# Replacements in a minibinder against the biofilm growth-associated repressor

The target was the biofilm growth-associated repressor from Pseudomonadota.

Target sequence: MTVRVDTDIQDAMKQAALGASEILRGLSNADRLLLMCQLSQGEANVAQLEAAVGIHQPTLSQQLGVLRRLKLVETRRTGKTDFLSH

Starting minibinder: QPPKKGDLAKELRVKNLTAEFKAFIKRYDDYMATPAGKNMPDKKLKAELKETARKMKIFNAVVEPQ

Predicted starting complex, target first:
């Protein structure tokens, strides 16, 4: 009786760990963790992320691409109108 | 394709992942506090679950505000 309950608990944890494994591997990179930390504070454009985290092109776009494929981040093209503002 | 300079980025899934990871960490901690968890025969699985819980704790610490 007790052995079956322990195996069910172990199997449930194993399946949950397997389901998270792709995401956790994708976040085993310091640059991607920094990007997630910065984005937890709000939406940002790529230039703002570059300045905030100190990761430069082309590496920044590559790391955001990994996060996008993992569906941890989404991106959209900002407007086509340039405004000079401060 | 990787985003380019003109793109705007925002996070997805963080609230759901944080909740899922907290649930896993609690389940893991509770089970490992029992004699059955402490004496778990499958050493490989035990080590994998420990590493998973560790990574989930790091993720939550990075993405959660204080």

All structures and binding effects were predicted by computer, not measured.

1. The first mutant changed the binder's Leu12 to Met and Tyr31 to Met, and predicted binding was greatly reduced. Leu12 had made no steady contact, but Tyr31, in the first helix, had rested against the target's Asp6, Ile9, Gln10 and Met13 and hydrogen-bonded to Gln10. The mutant could not be placed reliably. Methionine lacks both the ring and the hydroxyl, which may have mattered, although the two replacements were not separated.

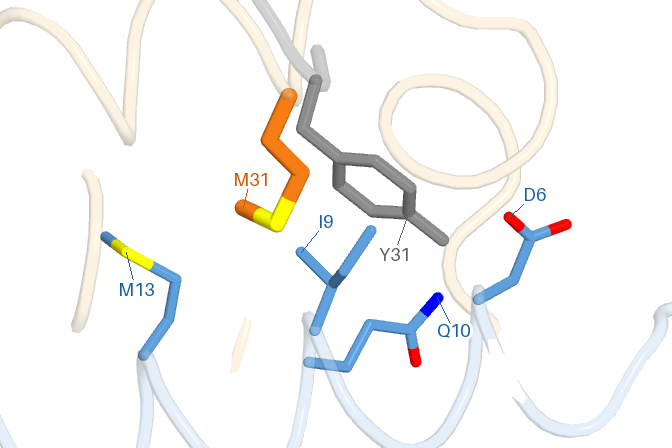
Tyr31 to Met, with the old side chain gray, the new one orange, and target residues Asp6, Ile9, Gln10 and Met13 blue. Only one of the repeated predictions is pictured each time, with dashes for its possible hydrogen bonds; only those that persist from model to model count as bonds in the text.

2. With Ala9 changed to Leu and Leu49 to Pro, predicted affinity fell sharply. Ala9, in the binder's strand, had lacked a steady partner, whereas Leu49, in its third helix, had touched the target's Met13. No convincing complex emerged. Proline could have disrupted that helix, since it cannot donate a backbone hydrogen bond.

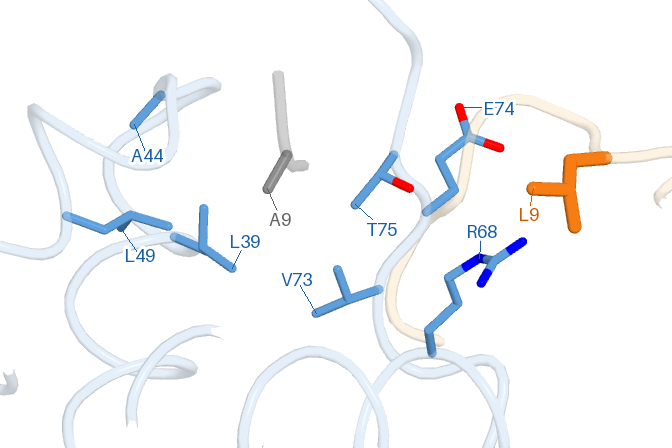
Ala9 to Leu, overlaid on the parent's pose near target residues Leu39, Ala44, Val73 and Glu74.

3. Changing Glu11 to Thr and Arg13 to Tyr reduced predicted binding. Neither residue at loop position 11 engaged the target steadily. At position 13, in the first helix, tyrosine kept arginine's contact with the target's Lys71 but lost its hydrogen bond to the backbone of neighbouring Leu70, a plausible source of the decline.

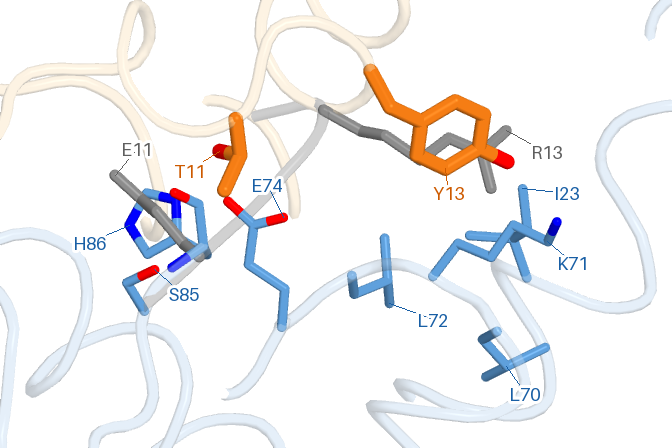
Arg13 to Tyr and Glu11 to Thr, with target residues including Ile23, Leu70, Lys71 and Leu72.

4. The pair Thr18 to Ser and Ala19 to Pro was predicted to be very harmful. Neither original residue had held a steady target contact, so lost contacts did not explain why the mutant's placement became uncertain. A proline within the first helix may have distorted the support for the binder's nearby Leu17 and Phe21.

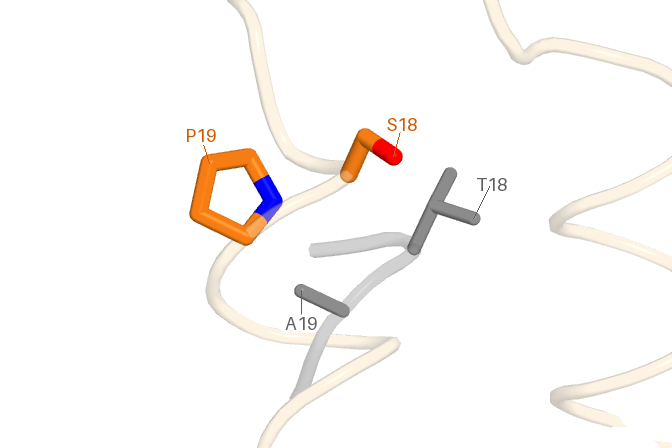
Thr18 to Ser and Ala19 to Pro, with no target residue near enough to draw.

5. When Tyr28 went to Ser and Leu45 to Trp, the modelled interface deteriorated badly. From the first and third helices, these residues had met the target's Met13 and Lys14, respectively. The mutant had no dependable binding mode. Serine may have left a gap, or tryptophan may have crowded its surroundings.

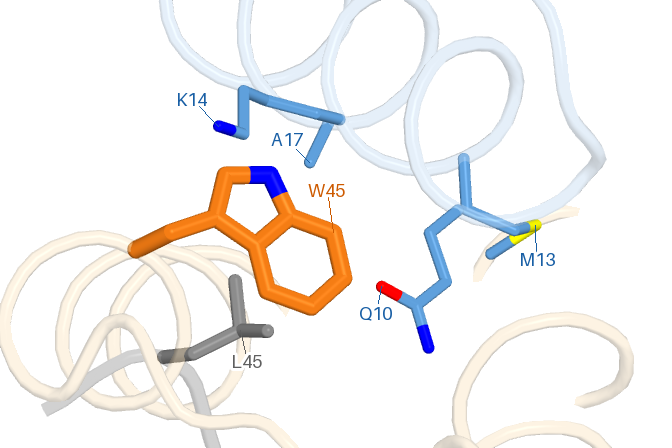
Leu45 to Trp beside target residues Gln10, Met13, Lys14 and Ala17.

6. A mutant carrying Pro3 to Ser and Tyr31 to Asp was predicted to bind far more weakly. Pro3 had sat in a loop without a steady partner. Aspartate removed the broad ring at position 31 and might have been repelled by the target's Asp6, though no trustworthy complex was available to show this.

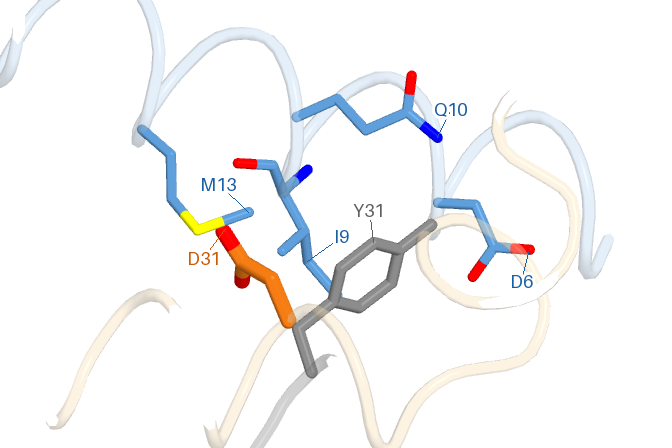
Tyr31 to Asp, superimposed on the parent's pose with target residues Asp6, Ile9, Gln10 and Met13.

7. The replacements Pro2 to Leu and Phe21 to His greatly reduced predicted binding. Pro2 had made no lasting contact, while Phe21, in the first helix, had covered the target's Ala20 and Leu24. The mutant's position was unresolved. The more polar histidine was probably a poor match for that nonpolar patch.

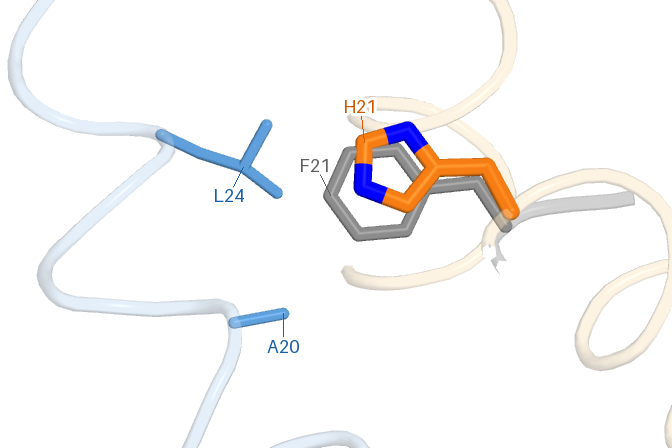
Phe21 to His next to target residues Ala20 and Leu24.

8. Changing Glu11 to Phe and Leu45 to Phe made predicted affinity fall steeply. Only Leu45 had held a steady contact, with the target's Lys14, and the new rings could not be located reliably on the target. Both aromatic residues tried at position 45 thus accompanied large losses, suggesting limited room, although neither was tested alone.

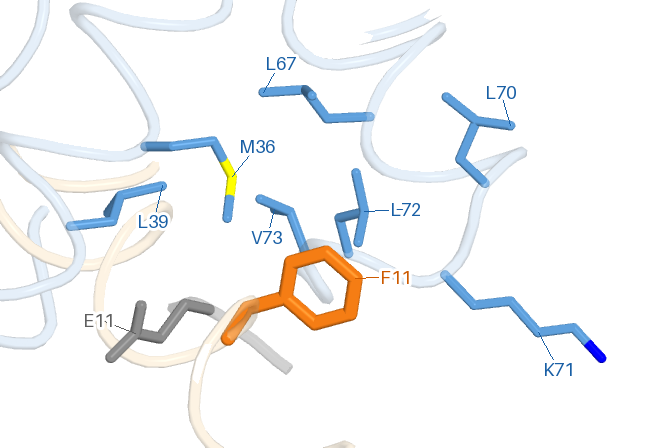
Glu11 to Phe, laid over the parent's pose near target residues Met36, Leu39, Leu72 and Val73.

9. With Lys4 changed to Glu and Phe59 to Val, the modelled interface deteriorated severely. Position 4 still had no steady partner, and Val59, in the third helix, still met the target's Leu27. However, the binder shifted: its Arg13 left the target's Leu70 and Lys71 for Glu74, and its Leu17 reached the target's Leu72. The large ring may have helped to seat the binder.

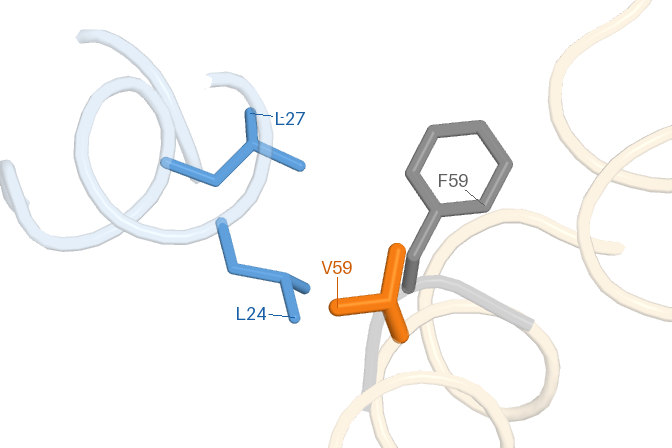
Phe59 to Val with target residues Leu24 and Leu27.

10. Leu12 to Phe together with Phe21 to Val was predicted to be strongly harmful. Leu12 had no steady contact to lose, and no credible bound arrangement was found. Valine is nonpolar, but it may have been too short to cover the target's Ala20 and Leu24 as Phe21 had, and its branching suits helices poorly.

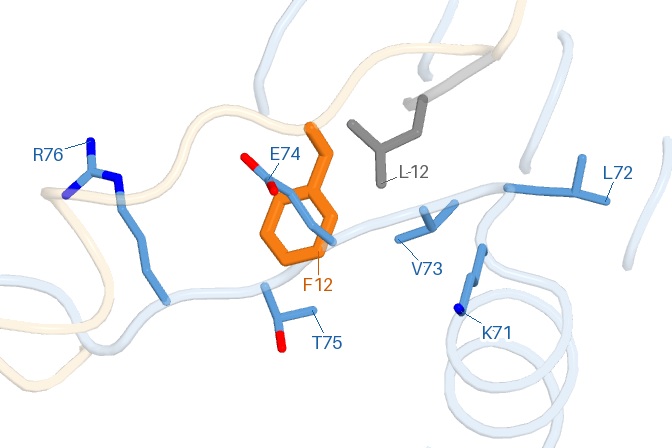
Leu12 to Phe, overlaid on the parent's pose along target residues Lys71 through Arg76.

11. Changing Lys4 to Ser and Glu11 to Ser improved predicted binding. Neither loop residue had engaged the target steadily before. Ser4 only grazed the target's Val46, but Ser11 settled against the target's Leu39 and hydrogen-bonded to its backbone. A small, neutral hydroxyl side chain may have fitted there better than a carboxylate, though the credit belonged to the pair. Both replacements were carried into the new parent sequence.

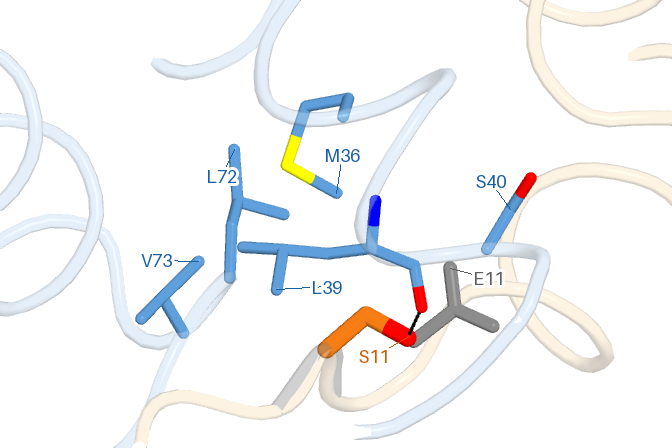
Glu11 to Ser among target residues Met36, Leu39, Ser40, Leu72 and Val73.

12. When Lys5 went to Arg and Arg13 to Leu, predicted affinity fell far below that of the new parent sequence. Lys5 had merely brushed the target around Asn45 and Val46. Arg13 had lain against the target's Lys71 and bonded to the Leu70 backbone, a bond that leucine's side chain cannot form. The mutant's own contacts remained uncertain.

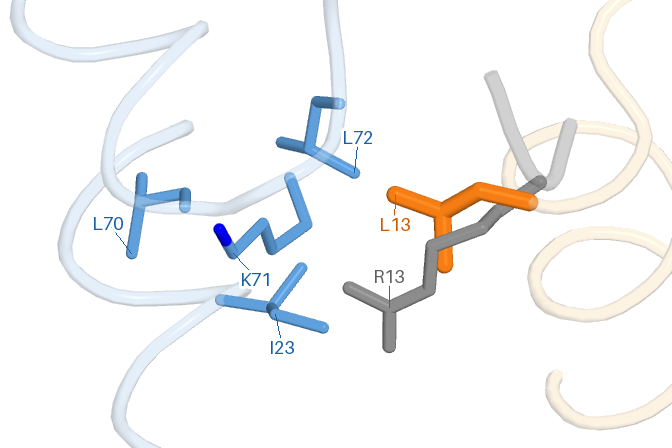
Arg13 to Leu, superimposed on the parent's pose with target residues Ile23, Leu70, Lys71 and Leu72.

13. The mutant with Lys10 to Leu and Thr18 to Lys was predicted to bind much more weakly. In the parent sequence, Lys10 had formed a salt bridge and a backbone hydrogen bond with the target's Glu74. Leu10 instead paired with the target's Ala44 backbone and nestled against its Asn45, Leu64, Val73 and Thr75. Binder residues 7 to 9 gained contacts too, but Arg13 lost its hydrogen bond, and position 18 remained unengaged. The strand had apparently slipped into a less favorable alignment.

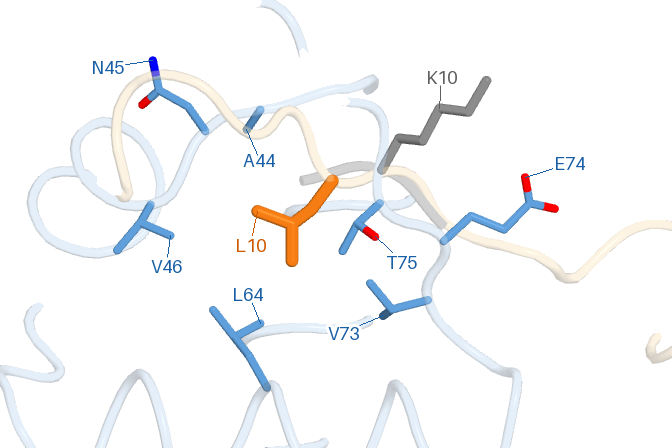
Lys10 to Leu with target residues including Ala44, Leu64, Val73 and Glu74.

14. After Pro2 was changed to Glu and Phe24 to Ile, predicted binding was sharply reduced. Pro2 had only skimmed the target's Ser61 and Arg68, whereas Phe24, in the first helix, had spanned the target's Met13, Ala16 and Ala17. No reliable complex resulted. Isoleucine may have been unable to fill the space over those small alanines.

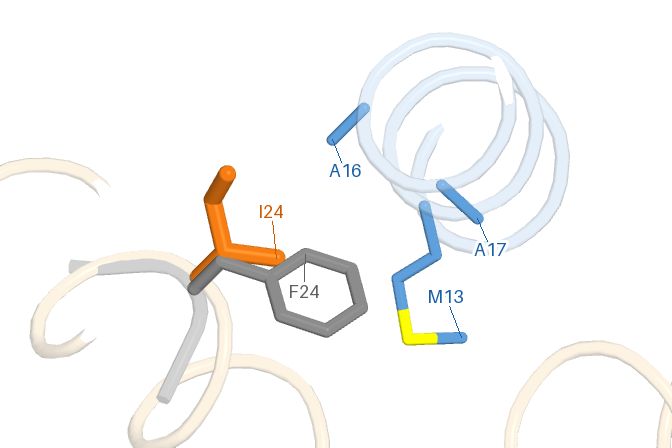
Phe24 to Ile facing target residues Met13, Ala16 and Ala17.

15. Leu17 to Val combined with Leu49 to Ile made the modelled interface deteriorate greatly. The leucines had contacted the target's Ile23 and Met13, respectively, and the mutant found no well-defined position. Both new residues are hydrophobic but branch next to the backbone, so shape or helix stability probably mattered as well as oiliness.

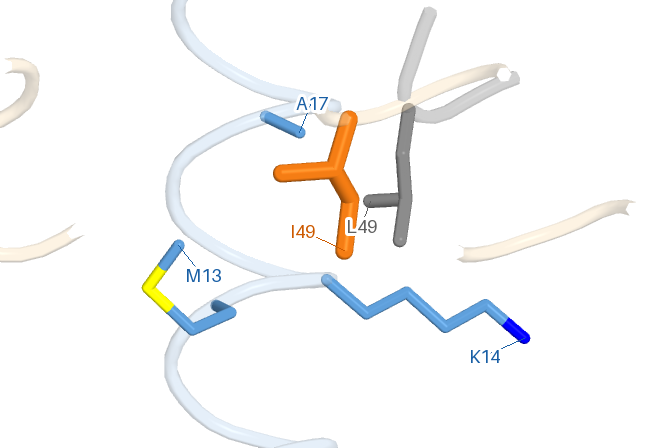
Leu49 to Ile near target residues Met13, Lys14 and Ala17.

16. Changing Arg13 to His and Met40 to Ile was predicted to be highly harmful. Met40, in a loop, had leaned on the target's Gln10, and histidine may have been too short to reproduce arginine's bond to the target's Leu70 backbone. The new complex was too uncertain to interpret, and either replacement could have been responsible.

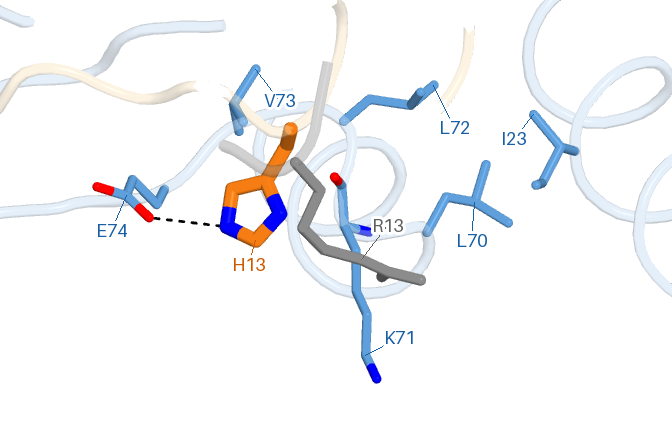
Arg13 to His with target residues Ile23 and Leu70 through Glu74.

17. With Ala9 changed to Lys and Leu12 to Glu, predicted affinity rose. In the parent sequence, Ala9 had touched the target's Leu39 and paired with its Ala44 backbone, while Leu12 had lain along target residues 71 to 74, backbone-bonded to Leu72. Now Lys9 lay against the target's Glu43 and Glu74, whose negative charges suit lysine, and paired with the Glu74 backbone. Glu12 hardly reached the target.

The binder's Leu8 took over the bond to Ala44 and met the target's Leu64, and the binder's Asp7 gained a backbone bond to the target's Arg76. The strand appeared to have slid by one residue into a better match, an effect that could not be assigned to either replacement alone. Both joined the parent sequence.

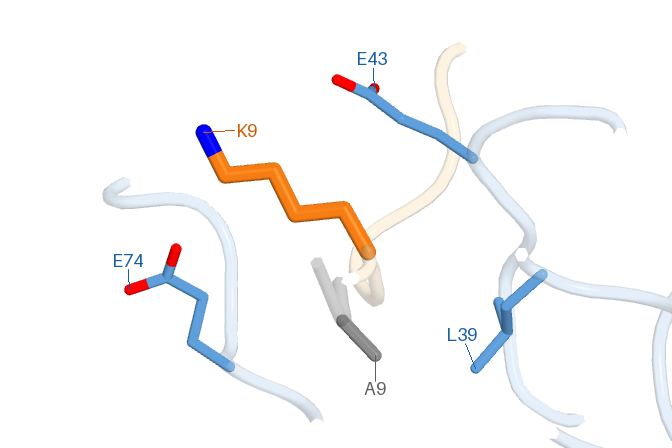
Ala9 to Lys, with the old binder laid onto the new pose beside target residues Leu39, Glu43 and Glu74.

18. Changing Lys10 to Ser and Ser11 to Thr left predicted binding essentially unchanged. Lys10 had by now rested on the target's Met36, Leu39 and Ser40, and serine made only glancing contacts. Thr11 kept serine's hydrogen bonds to the target's Lys71 and Leu72 backbones and touched that stretch more broadly. Elsewhere, the binder's Ile58 gained the target's Leu33, while Phe59 lost the target's Ile23 and Leu72, and Val63 lost its bond to the target's Ser40. Gains and losses may have cancelled, and the parent sequence was retained.

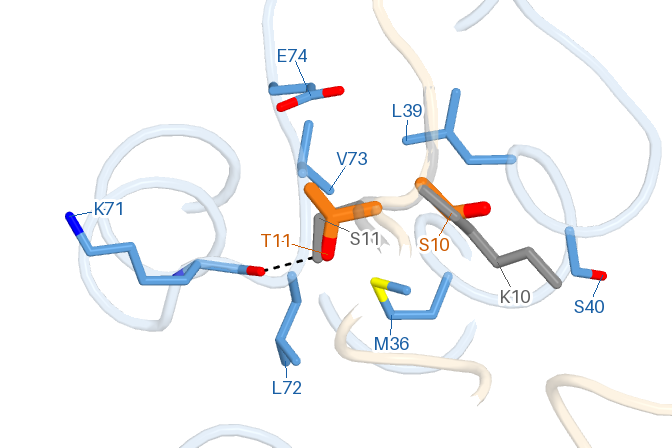
Ser11 to Thr and Lys10 to Ser with target residues including Met36, Leu39, Lys71 and Leu72.

The best design was therefore mutant 17, which carried Lys4 to Ser, Ala9 to Lys, Glu11 to Ser and Leu12 to Glu. It was predicted to bind far more tightly than the starting minibinder, with a confidently modelled interface.

Final sequence: QPPSKGDLKKSERVKNLTAEFKAFIKRYDDYMATPAGKNMPDKKLKAELKETARKMKIFNAVVEPQ

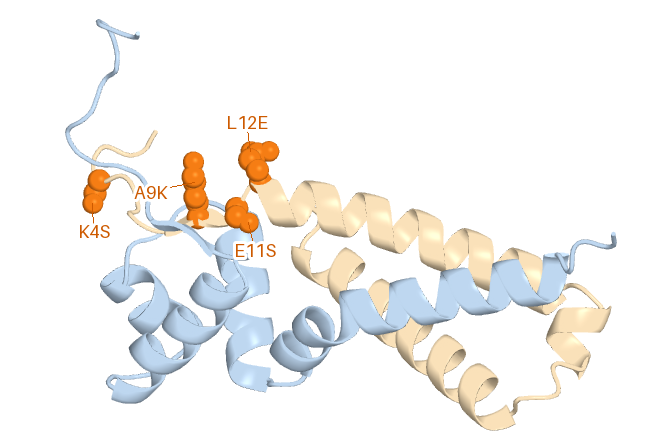
The whole final complex, with the target pale blue, the binder pale orange, and side chains that differ from the start as orange spheres.

Against the target's helices, the predictions favored a binder with large aromatic and nonpolar side chains. The binder's Phe24, Tyr28, Tyr31 and Leu49 surrounded the target's Met13, with Tyr31 also hydrogen-bonding to the target's Gln10 and Leu45 meeting its Lys14. Further along, the binder's Leu17, Phe21 and Phe59 covered the target patch formed by Ala20, Ile23, Leu24 and Leu27.

Along the target's strand and loops, the predictions favored backbone pairing by binder residues 7 to 11. This came with a nonpolar Leu8 against the target's Leu64 and Val73, a positive Lys9 beside its Glu43 and Glu74, and a small hydroxyl side chain at binder position 11. At position 13 they favored arginine, a long hydrogen-bond donor that reached the target's Leu70 backbone.

They disfavored prolines within the helices, loss of the interface rings, aromatic bulk at position 45, and exchange of the contacting helical leucines for valine or isoleucine. Because every mutant carried two replacements, each of these single-position preferences remained an inference.